Designing a minibinder for a nuclear transport factor 2 family protein

A methionine, set in a loop just after an aspartate and a proline, marks the binding site on this nuclear transport factor 2 family protein from Actinomycetes. The site also takes in helix and strand surfaces and a proline-rich tail.

Target sequence: MEQQRMSNQLRALTDRADITSLVDRWLASLDDRRFDAGWARSMFTEDIRSEDPMGEHVGIAGHLESMRKLLVMFERTQHVGMNHIIDLDGDVARVRWNSINTHVLASQGGAEESERLFTSGGHFDADVVRTAEGWRFQRMSLHVTWTSGEPPVLPADA

Starting binder, 90 residues: MSEEIKKFVEEKSKDVKNAKELFELLKELLEKYGDEIDLIRVSVNSDGTAKVTIDGDEITVNLPEEKRIQFFSIRKTKDGSPEYKSLNLI

Here is the predicted structure of the unmutated complex.
């Protein structure tokens, strides 16, 4: 009983650290702009679901392509995550974290950088699952609560 | 935009309460007038005010039950199906 209790406690601590690392690596990857299919499989399940009020997107390839298309609007970004709340239940967990996402819009006509900032603040909600190769996002959504600066004009291109 | 499209949005949006219902209305608009529309963009503020831009022309819609700040676009693809993009992931 004592050995089993200590083993369960160690597993829970390790799982929380690994889930926090997954979140932090996700945020860093958005800013680094270097992601491919191998990276995507290290982050997401094949059936990753992206939720917003308009509906749900399913699949790792579409999720990746959507992120690439959105990120090209910005010259640079910085995604900061904090205040992780992890509700761990065996091989699954719910994760919530606060996020402040700052974007430098692509320059047109030499505008000062301070005039091209768009910042959003809010939180992410995610479901994560343990696979044979580690923890992966299975569902994600961002809930924006405030912004600063002018939002980007979403591109017409599909 | 044509006066017919403007009238459609202004009249139909009176019963729209949140961003999801606005999205469904805009899909209906694309089904009826999609040959005349290249791109619809929506910016929703936290007070429920939504700015709907249809090929550069702007209409303001009030969403009394909406509290989320959101940005999305919707268009008709070459195959005739609607496609949308949202800033809610980054």
């Amino acid at each position: 009983m004592e050995q089993q209790r200590m083993s369960n406690q160690l597993r829970a601590l390790t799982d929380r650290a690994d889930i926090t690392s997954l979140v932090d690596r996700w945020l860093a990857s958005l800013d680094d702009r270097r992601f491919d299919a191998g990276w995507a499989r290290s982050m997401f399940t094949e059936d990753i679901r992206s939720e917003d009020p308009m509906g749900e997107h399913v699949g790792i390839a579409g999720h990746l392509e959507s992120m690439r298309k959105l990120l090209v609007m910005f010259e640079r970004t910085q995604h900061v995550g904090m205040n992780h709340i992890i509700d761990l239940d065996g091989d699954v967990a719910r994760v919530r974290w606060n996020s402040i996402n700052t974007h430098v819009l692509a320059s047109q006509g030499g505008a000062e950088e301070s005039e091209r900032l768009f910042t959003s603040g809010g939180h992410f909600d995610a479901d994560v699952v343990r696979t044979a190769e580690g923890w992966r996002f299975q569902r994600m959504s961002l809930h924006v609560t405030w912004t600063s600066g002018e939002p980007p004009v979403l591109p017409a291109d599909a | 935009m044509s006066e017919e499209i403007k009238k459609f949005v202004e009249e139909k949006s009176k019963d729209v309460k949140n961003a999801k219902e606005l999205f469904e209305l805009l899909k209906e608009l694309l089904e009826k007038y999609g040959d005349e529309i290249d791109l619809i963009r929506v910016s929703v503020n936290s007070d429920g005010t939504a700015k709907v831009t249809i090929d550069g022309d702007e209409i303001t819609v009030n969403l009394p039950e909406e509290k989320r700040i959101q940005f999305f676009s919707i268009r008709k693809t070459k195959d005739g199906s609607p496609e949308y993009k949202s800033l809610n992931l980054i």

All structures and binding effects described here are computed predictions rather than laboratory measurements. At the start, binder Phe23, Phe72 and Tyr84 surround that methionine, target Met54. Binder Phe71, Ser73 and Arg75 follow the tail, while binder Ile90 rests against target Leu70 and Leu71. Substitutions are always in the binder, and each mutant is built on and compared with the best design so far.

Is a colleague justified in expecting poorer binding with glutamine in place of Ser73 and leucine in place of Glu83? No, predicted binding is stronger, and both substitutions are kept. Serine only rests against target Leu154, whereas the longer glutamine hydrogen bonds to the backbone of target Pro152 and Leu154. Leucine meets target Leu154 and Ala158, where glutamate has no lasting contact. Either may help hold the tail.

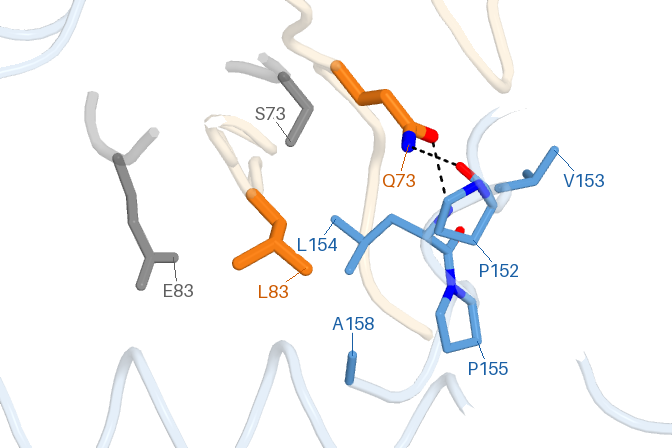
Gln73 and Leu83 with target Pro152 to Pro155 and Ala158, showing old side chains in gray, new ones in orange and target residues in blue. Each close-up shows one of several predicted models, with close polar atoms joined by dashes; the description keeps to bonds found in a majority of the models.

Is it a neutral change to put tryptophan in place of Thr77 and histidine in place of Leu89? No, it is predicted to be detrimental. Both old residues only graze the target. Tryptophan reaches target Asp157 and Ala158, and histidine hydrogen bonds to the backbone of target Glu51. These added contacts leave the decline unexplained.

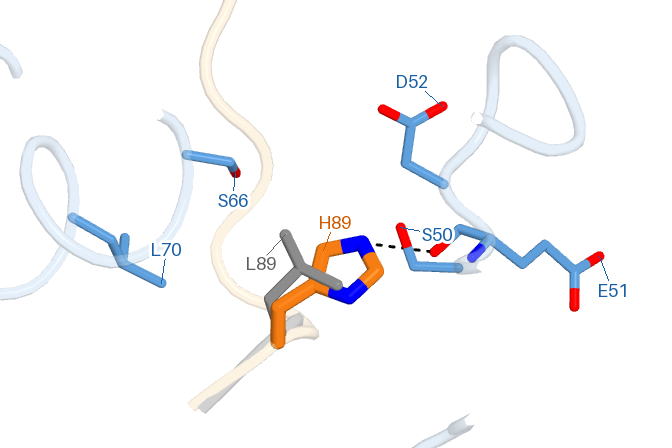
Histidine in place of Leu89, near target Ser50, Glu51 and Asp52.

Does a mutant with leucine in place of Lys20, arginine of Gln73, isoleucine of Tyr84 and alanine of Ser86 compromise binding? Yes, severely in the prediction, and the binder cannot be reliably placed. Disturbing Gln73's bonds to the tail, or the contacts of Tyr84 and Ser86 with target Met54 and Asp52, could be responsible.

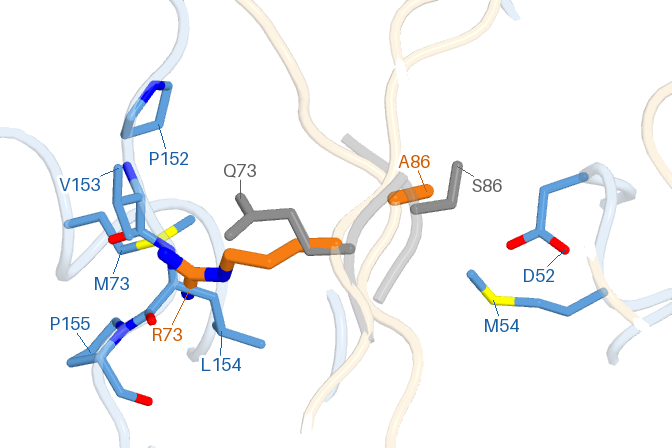
Arg73 and Ala86, laid onto the earlier design's pose, with target Asp52, Met54 and Pro152 to Pro155.

Do arginine in place of Lys20, glutamate of Arg68, glycine of Lys85 and glutamine of Leu89 improve binding, or are they a liability? They improve predicted binding and are carried forward. Glancing contacts become hydrogen bonds: Arg20 to the backbone of target Met54, Glu68 to target His143, and Gln89 to target Asp52. These polar pairings seem to outweigh the packing that Lys85 provided against target Lys69, Leu70 and Leu154.

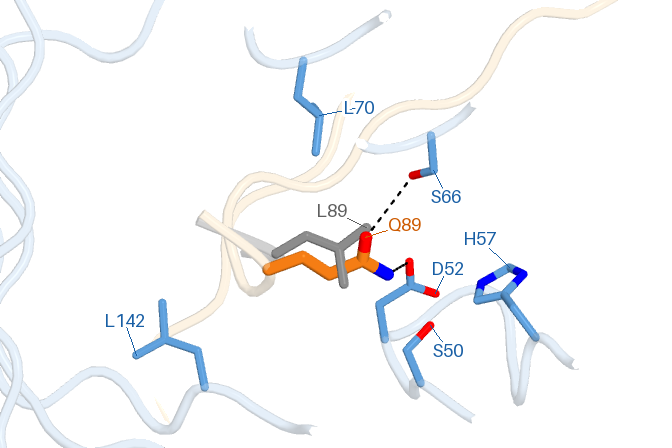
Glutamine in place of Leu89, near target Ser50, Asp52 and Leu142.

Is it true that the binder fares worse with tryptophan in place of both Arg41 and Phe72, and leucine in place of both Gln89 and Ile90? Yes, modelled binding weakens. Nonpolar contact grows, with Leu90 reaching target Phe74 and His103. However, Arg41's hydrogen bond to the backbone of target Pro151 and Gln89's to target Asp52 disappear, and extra packing may be a poor exchange for them.

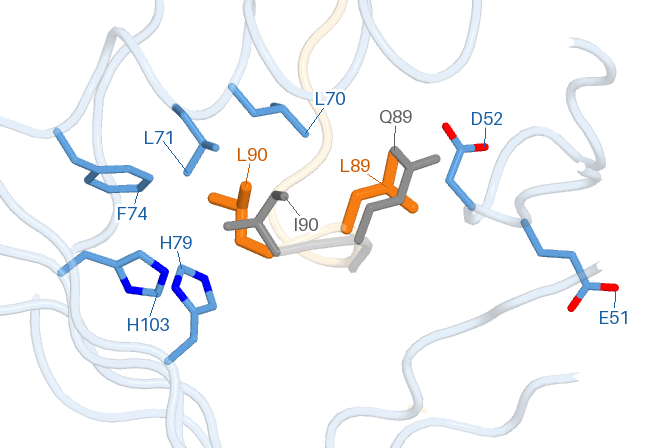
Leu89 and Leu90 with target Asp52, Leu70, Leu71, Phe74 and His103.

Is binding indifferent to histidine in place of Arg41 and Ser86, methionine of Lys76 and asparagine of Ile90? No, it is predicted to suffer. His86 gains a hydrogen bond to target Asp52, but His41 loses the bond to target Pro151. Polar Asn90 keeps target Leu70 while giving up its neighbor Leu71, and probably suits that greasy patch less well.

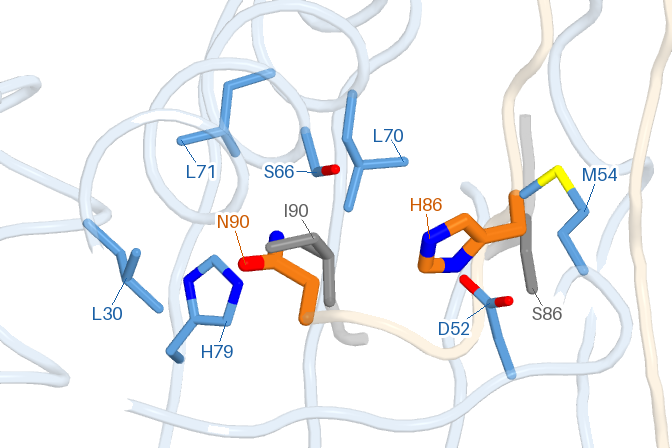
Asn90 and His86 with target Asp52, Met54, Leu70 and Leu71.

Is binding compromised by glutamine in place of Arg20, leucine of Gln73, lysine of Arg75 and arginine of Tyr84? Yes, the computed loss is large, with no trustworthy arrangement of the complex. The first three original residues all hydrogen bond to target backbone. Leucine's side chain cannot, and Arg84 would bring charge beside nonpolar target Met54, so several causes are plausible.

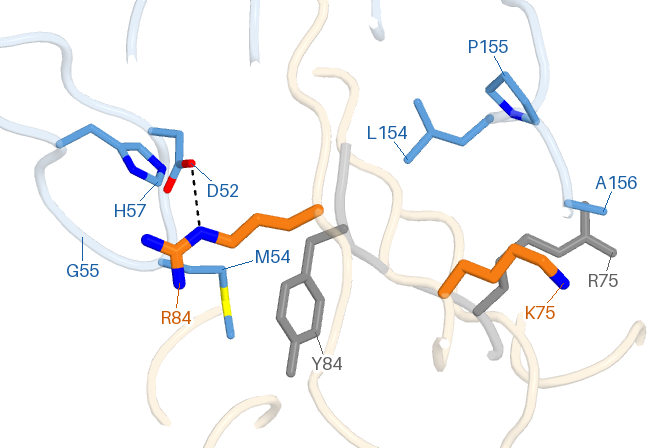
Arg84 and Lys75 with target Asp52, Met54 and Leu154 to Ala156.

Are aspartate in place of Glu68, methionine of Phe71, leucine of Phe72 and alanine of Leu83 a help or a liability? They are a predicted liability. Aspartate, one carbon shorter, loses the hydrogen bond to target His143. Leu72 leaves target Pro53, and Ala83 hardly reaches target Leu154. Met71 trades target Pro151 for Phe118, Val144 and Thr147, apparently without making up the difference.

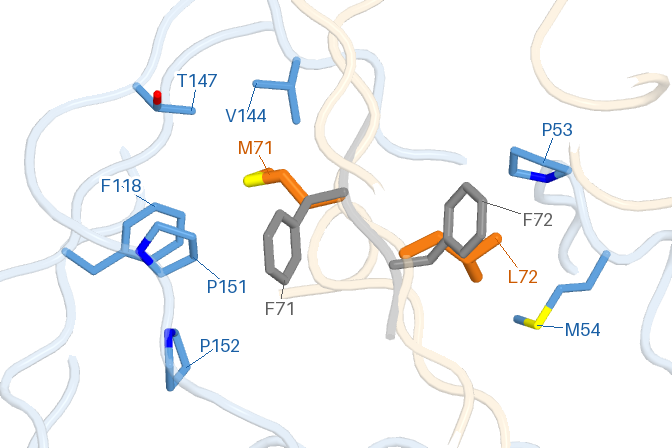
Met71 and Leu72 with target Pro53, Phe118, Val144 and Pro151.

Would a colleague be correct to expect weaker binding with glutamate in place of Arg41, lysine of Glu68, proline of Ile69 and tyrosine of Phe71? Yes, it is predicted to be far weaker, and the binder's position becomes uncertain. The charge reversals remove the bonding partners of target Pro151 and His143. Proline, which lacks a backbone amide hydrogen, may also fit poorly beside the target strand at Val144.

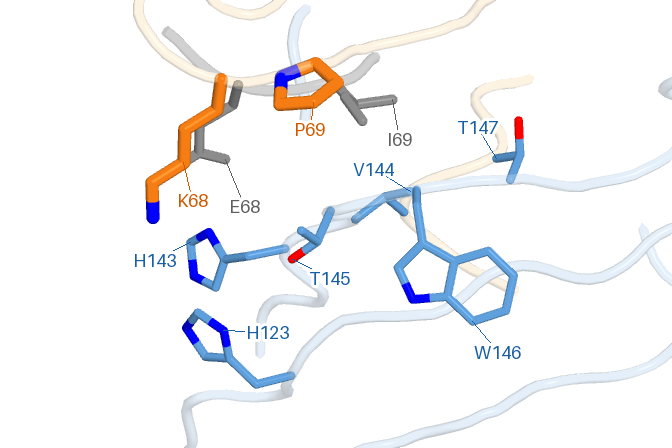
Pro69 and Lys68 with target His143 to Thr147.

Is a mutant neutral if it has leucine in place of Ala19, tryptophan of Gln73, glutamine of Ser86 and methionine of Asn88? No, it is highly detrimental in the prediction. Tryptophan still lies against target Val153 and Leu154 but lacks glutamine's backbone bonds, and binder Arg41 loses its own to target Pro151. A loosened tail may outweigh Met88's new packing with target Phe118 and Val144.

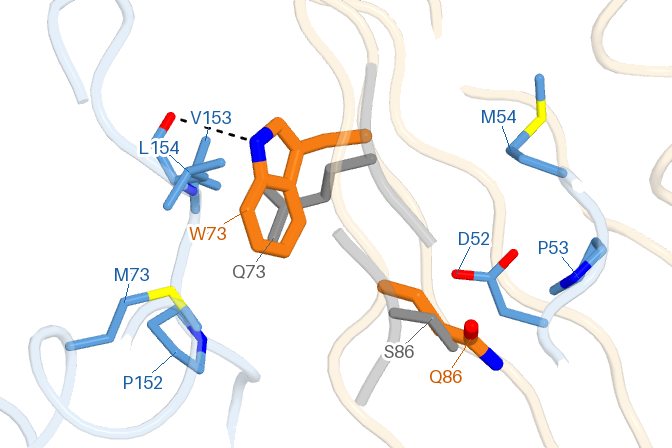
Trp73 and Gln86 with target Asp52, Pro53, Val153 and Leu154.

Do alanine in place of Arg20, leucine of Phe71, lysine of Arg75 and proline of Leu87 compromise binding? Yes, predicted binding falls sharply. Alanine gives up the bond to target Met54, and proline keeps only Pro152 of leucine's target partners. Lysine bonds to the backbone of target Pro155 instead of Leu154. Leu71 still meets target Pro151, so the other substitutions look likelier causes.

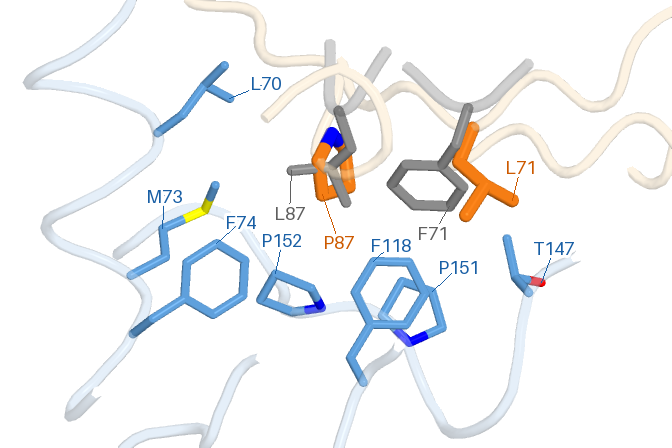
Pro87 and Leu71 with target Phe118, Pro151 and Pro152.

Does binding gain or lose from alanine in place of Val16, serine of Ala19, lysine of Glu65 and histidine of Gln70? It is predicted to gain, and all four are kept. Their own contacts explain little: histidine meets target Pro53 as glutamine did, serine eases away from it, and the others have no lasting partner. Elsewhere, binder Arg20 and Ile69 form backbone-to-backbone hydrogen bonds with target Pro53 and Val144 respectively, suggesting that the binder settles more snugly.

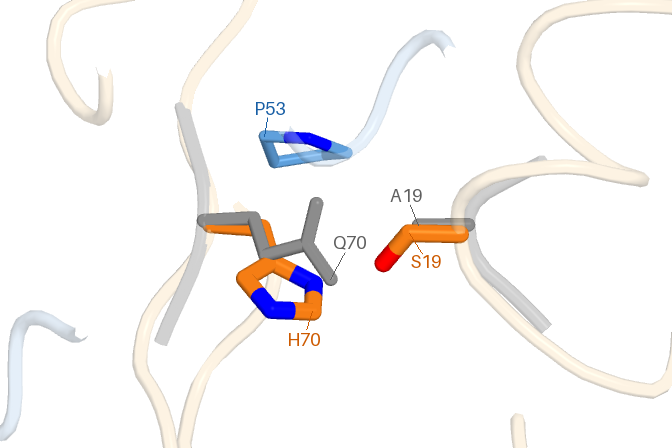
His70 and Ser19 beside target Pro53.

Should we expect poorer binding with isoleucine in place of Thr49 and lysine in place of Asp57? No, computed binding is comparable, and the best design so far stays unchanged. Neither strand position has a steady target contact before or after, which probably explains the tolerance.

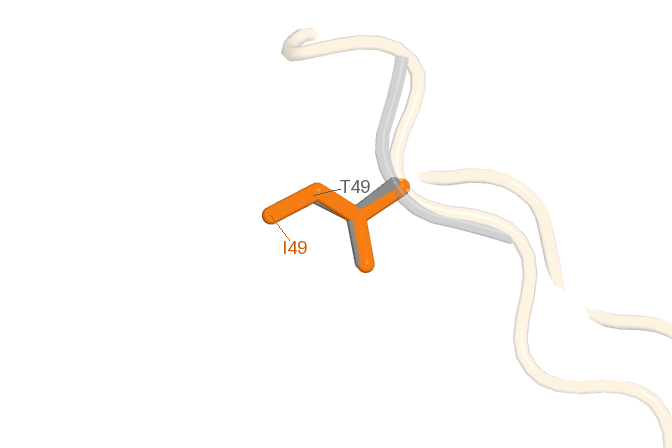
Isoleucine in place of Thr49, with no target residue close enough to draw.

Is it harmless to put glycine in place of Ser19, glutamate of both Arg20 and Arg41, and histidine of Phe23? No, the predicted harm is large. The arginines donate hydrogen bonds to target backbone at Met54, Pro151 and Pro152. Negatively charged glutamate side chains cannot donate to carbonyl oxygens, and both nearly lose touch with the target. His23 still meets target Met54, while glycine may loosen the binder's helix.

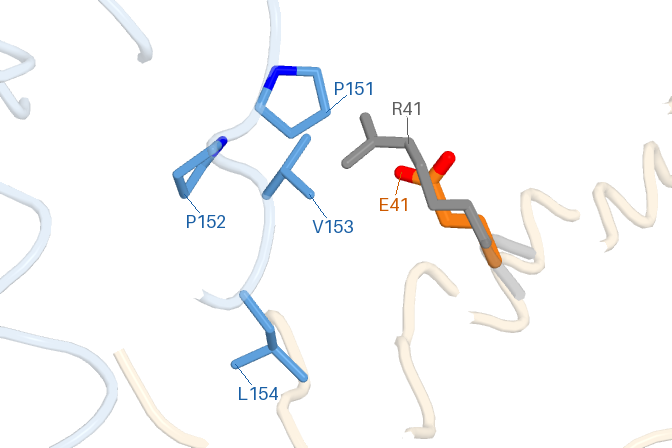
Glutamate in place of Arg41, with target Pro151 to Leu154.

Does binding suffer with tyrosine in place of Arg20, valine of Gln73, alanine of Gly85 and asparagine of Ser86? Yes, it is predicted to suffer greatly, and no dependable model of the complex emerges. Replacing Arg20 and Gln73 together may release both the target's Met54 loop and its tail.

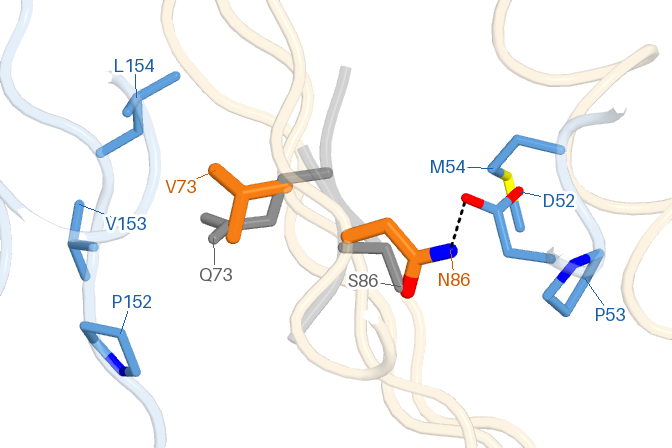
Asn86 and Val73 with target Asp52 to Met54 and Pro152 to Leu154.

Do methionine in place of Ser43 and Lys76, asparagine of Asp55 and lysine of Asp57 improve binding, or are they a liability? They improve modelled binding and are retained. Met43 reaches the nonpolar ring of target Pro151, which serine does not, and the other three make no lasting contact. Met43 is thus a plausible contributor, though it is not tested alone and contacts also shift at binder Arg20 and Leu83.

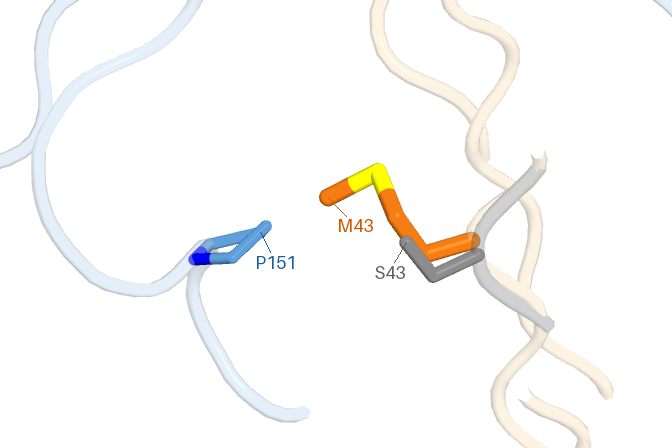
Methionine in place of Ser43, beside target Pro151.

This last mutant is the best overall, with a confidently modelled interface and far better predicted binding than the start. It carries Ala16, Ser19, Arg20, Met43, Asn55, Lys57, Lys65, Glu68, His70, Gln73, Met76, Leu83, Gly85 and Gln89.

Final sequence: MSEEIKKFVEEKSKDAKNSRELFELLKELLEKYGDEIDLIRVMVNSDGTAKVTINGKEITVNLPKEKEIHFFQIRMTKDGSPLYGSLNQI

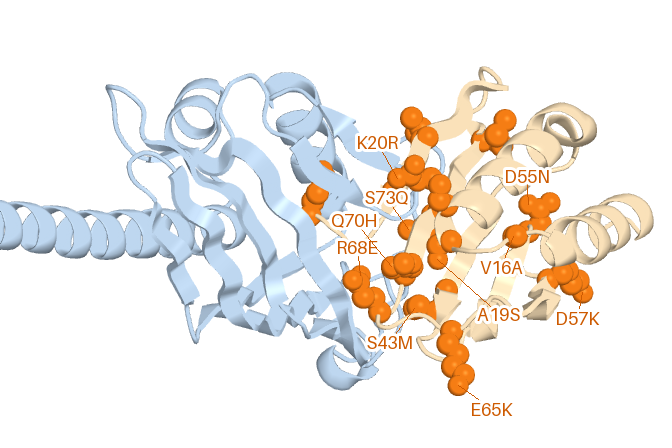
The whole final complex, with the target pale blue, the binder pale orange and side chains that differ from the start as orange spheres.

What does this target want from a binder? The predictions favor long hydrogen bond donors along the backbone of its tail, supplied by binder Arg41, Gln73 and Arg75. They also favor polar partners with enough reach: Glu68 for target His143, and Ser86 and Gln89 around target Asp52 and Ser50. Binder Ile69 adds backbone pairing with target Val144.

Around target Met54, the favored arrangement is aromatic, with binder Phe23, Phe72 and Tyr84 joined by Arg20. Nonpolar Met43 and Phe71 cover target Pro151, and Ile90 meets target Leu70, Leu71 and Phe74. Because substitutions come in groups, each individual role remains an inference. Still, the predictions argue against trading hydrogen bonds for bulk, reversing the charges at binder Arg20, Arg41 and Glu68, and replacing Gln73, whose loss accompanies a large predicted decline every time.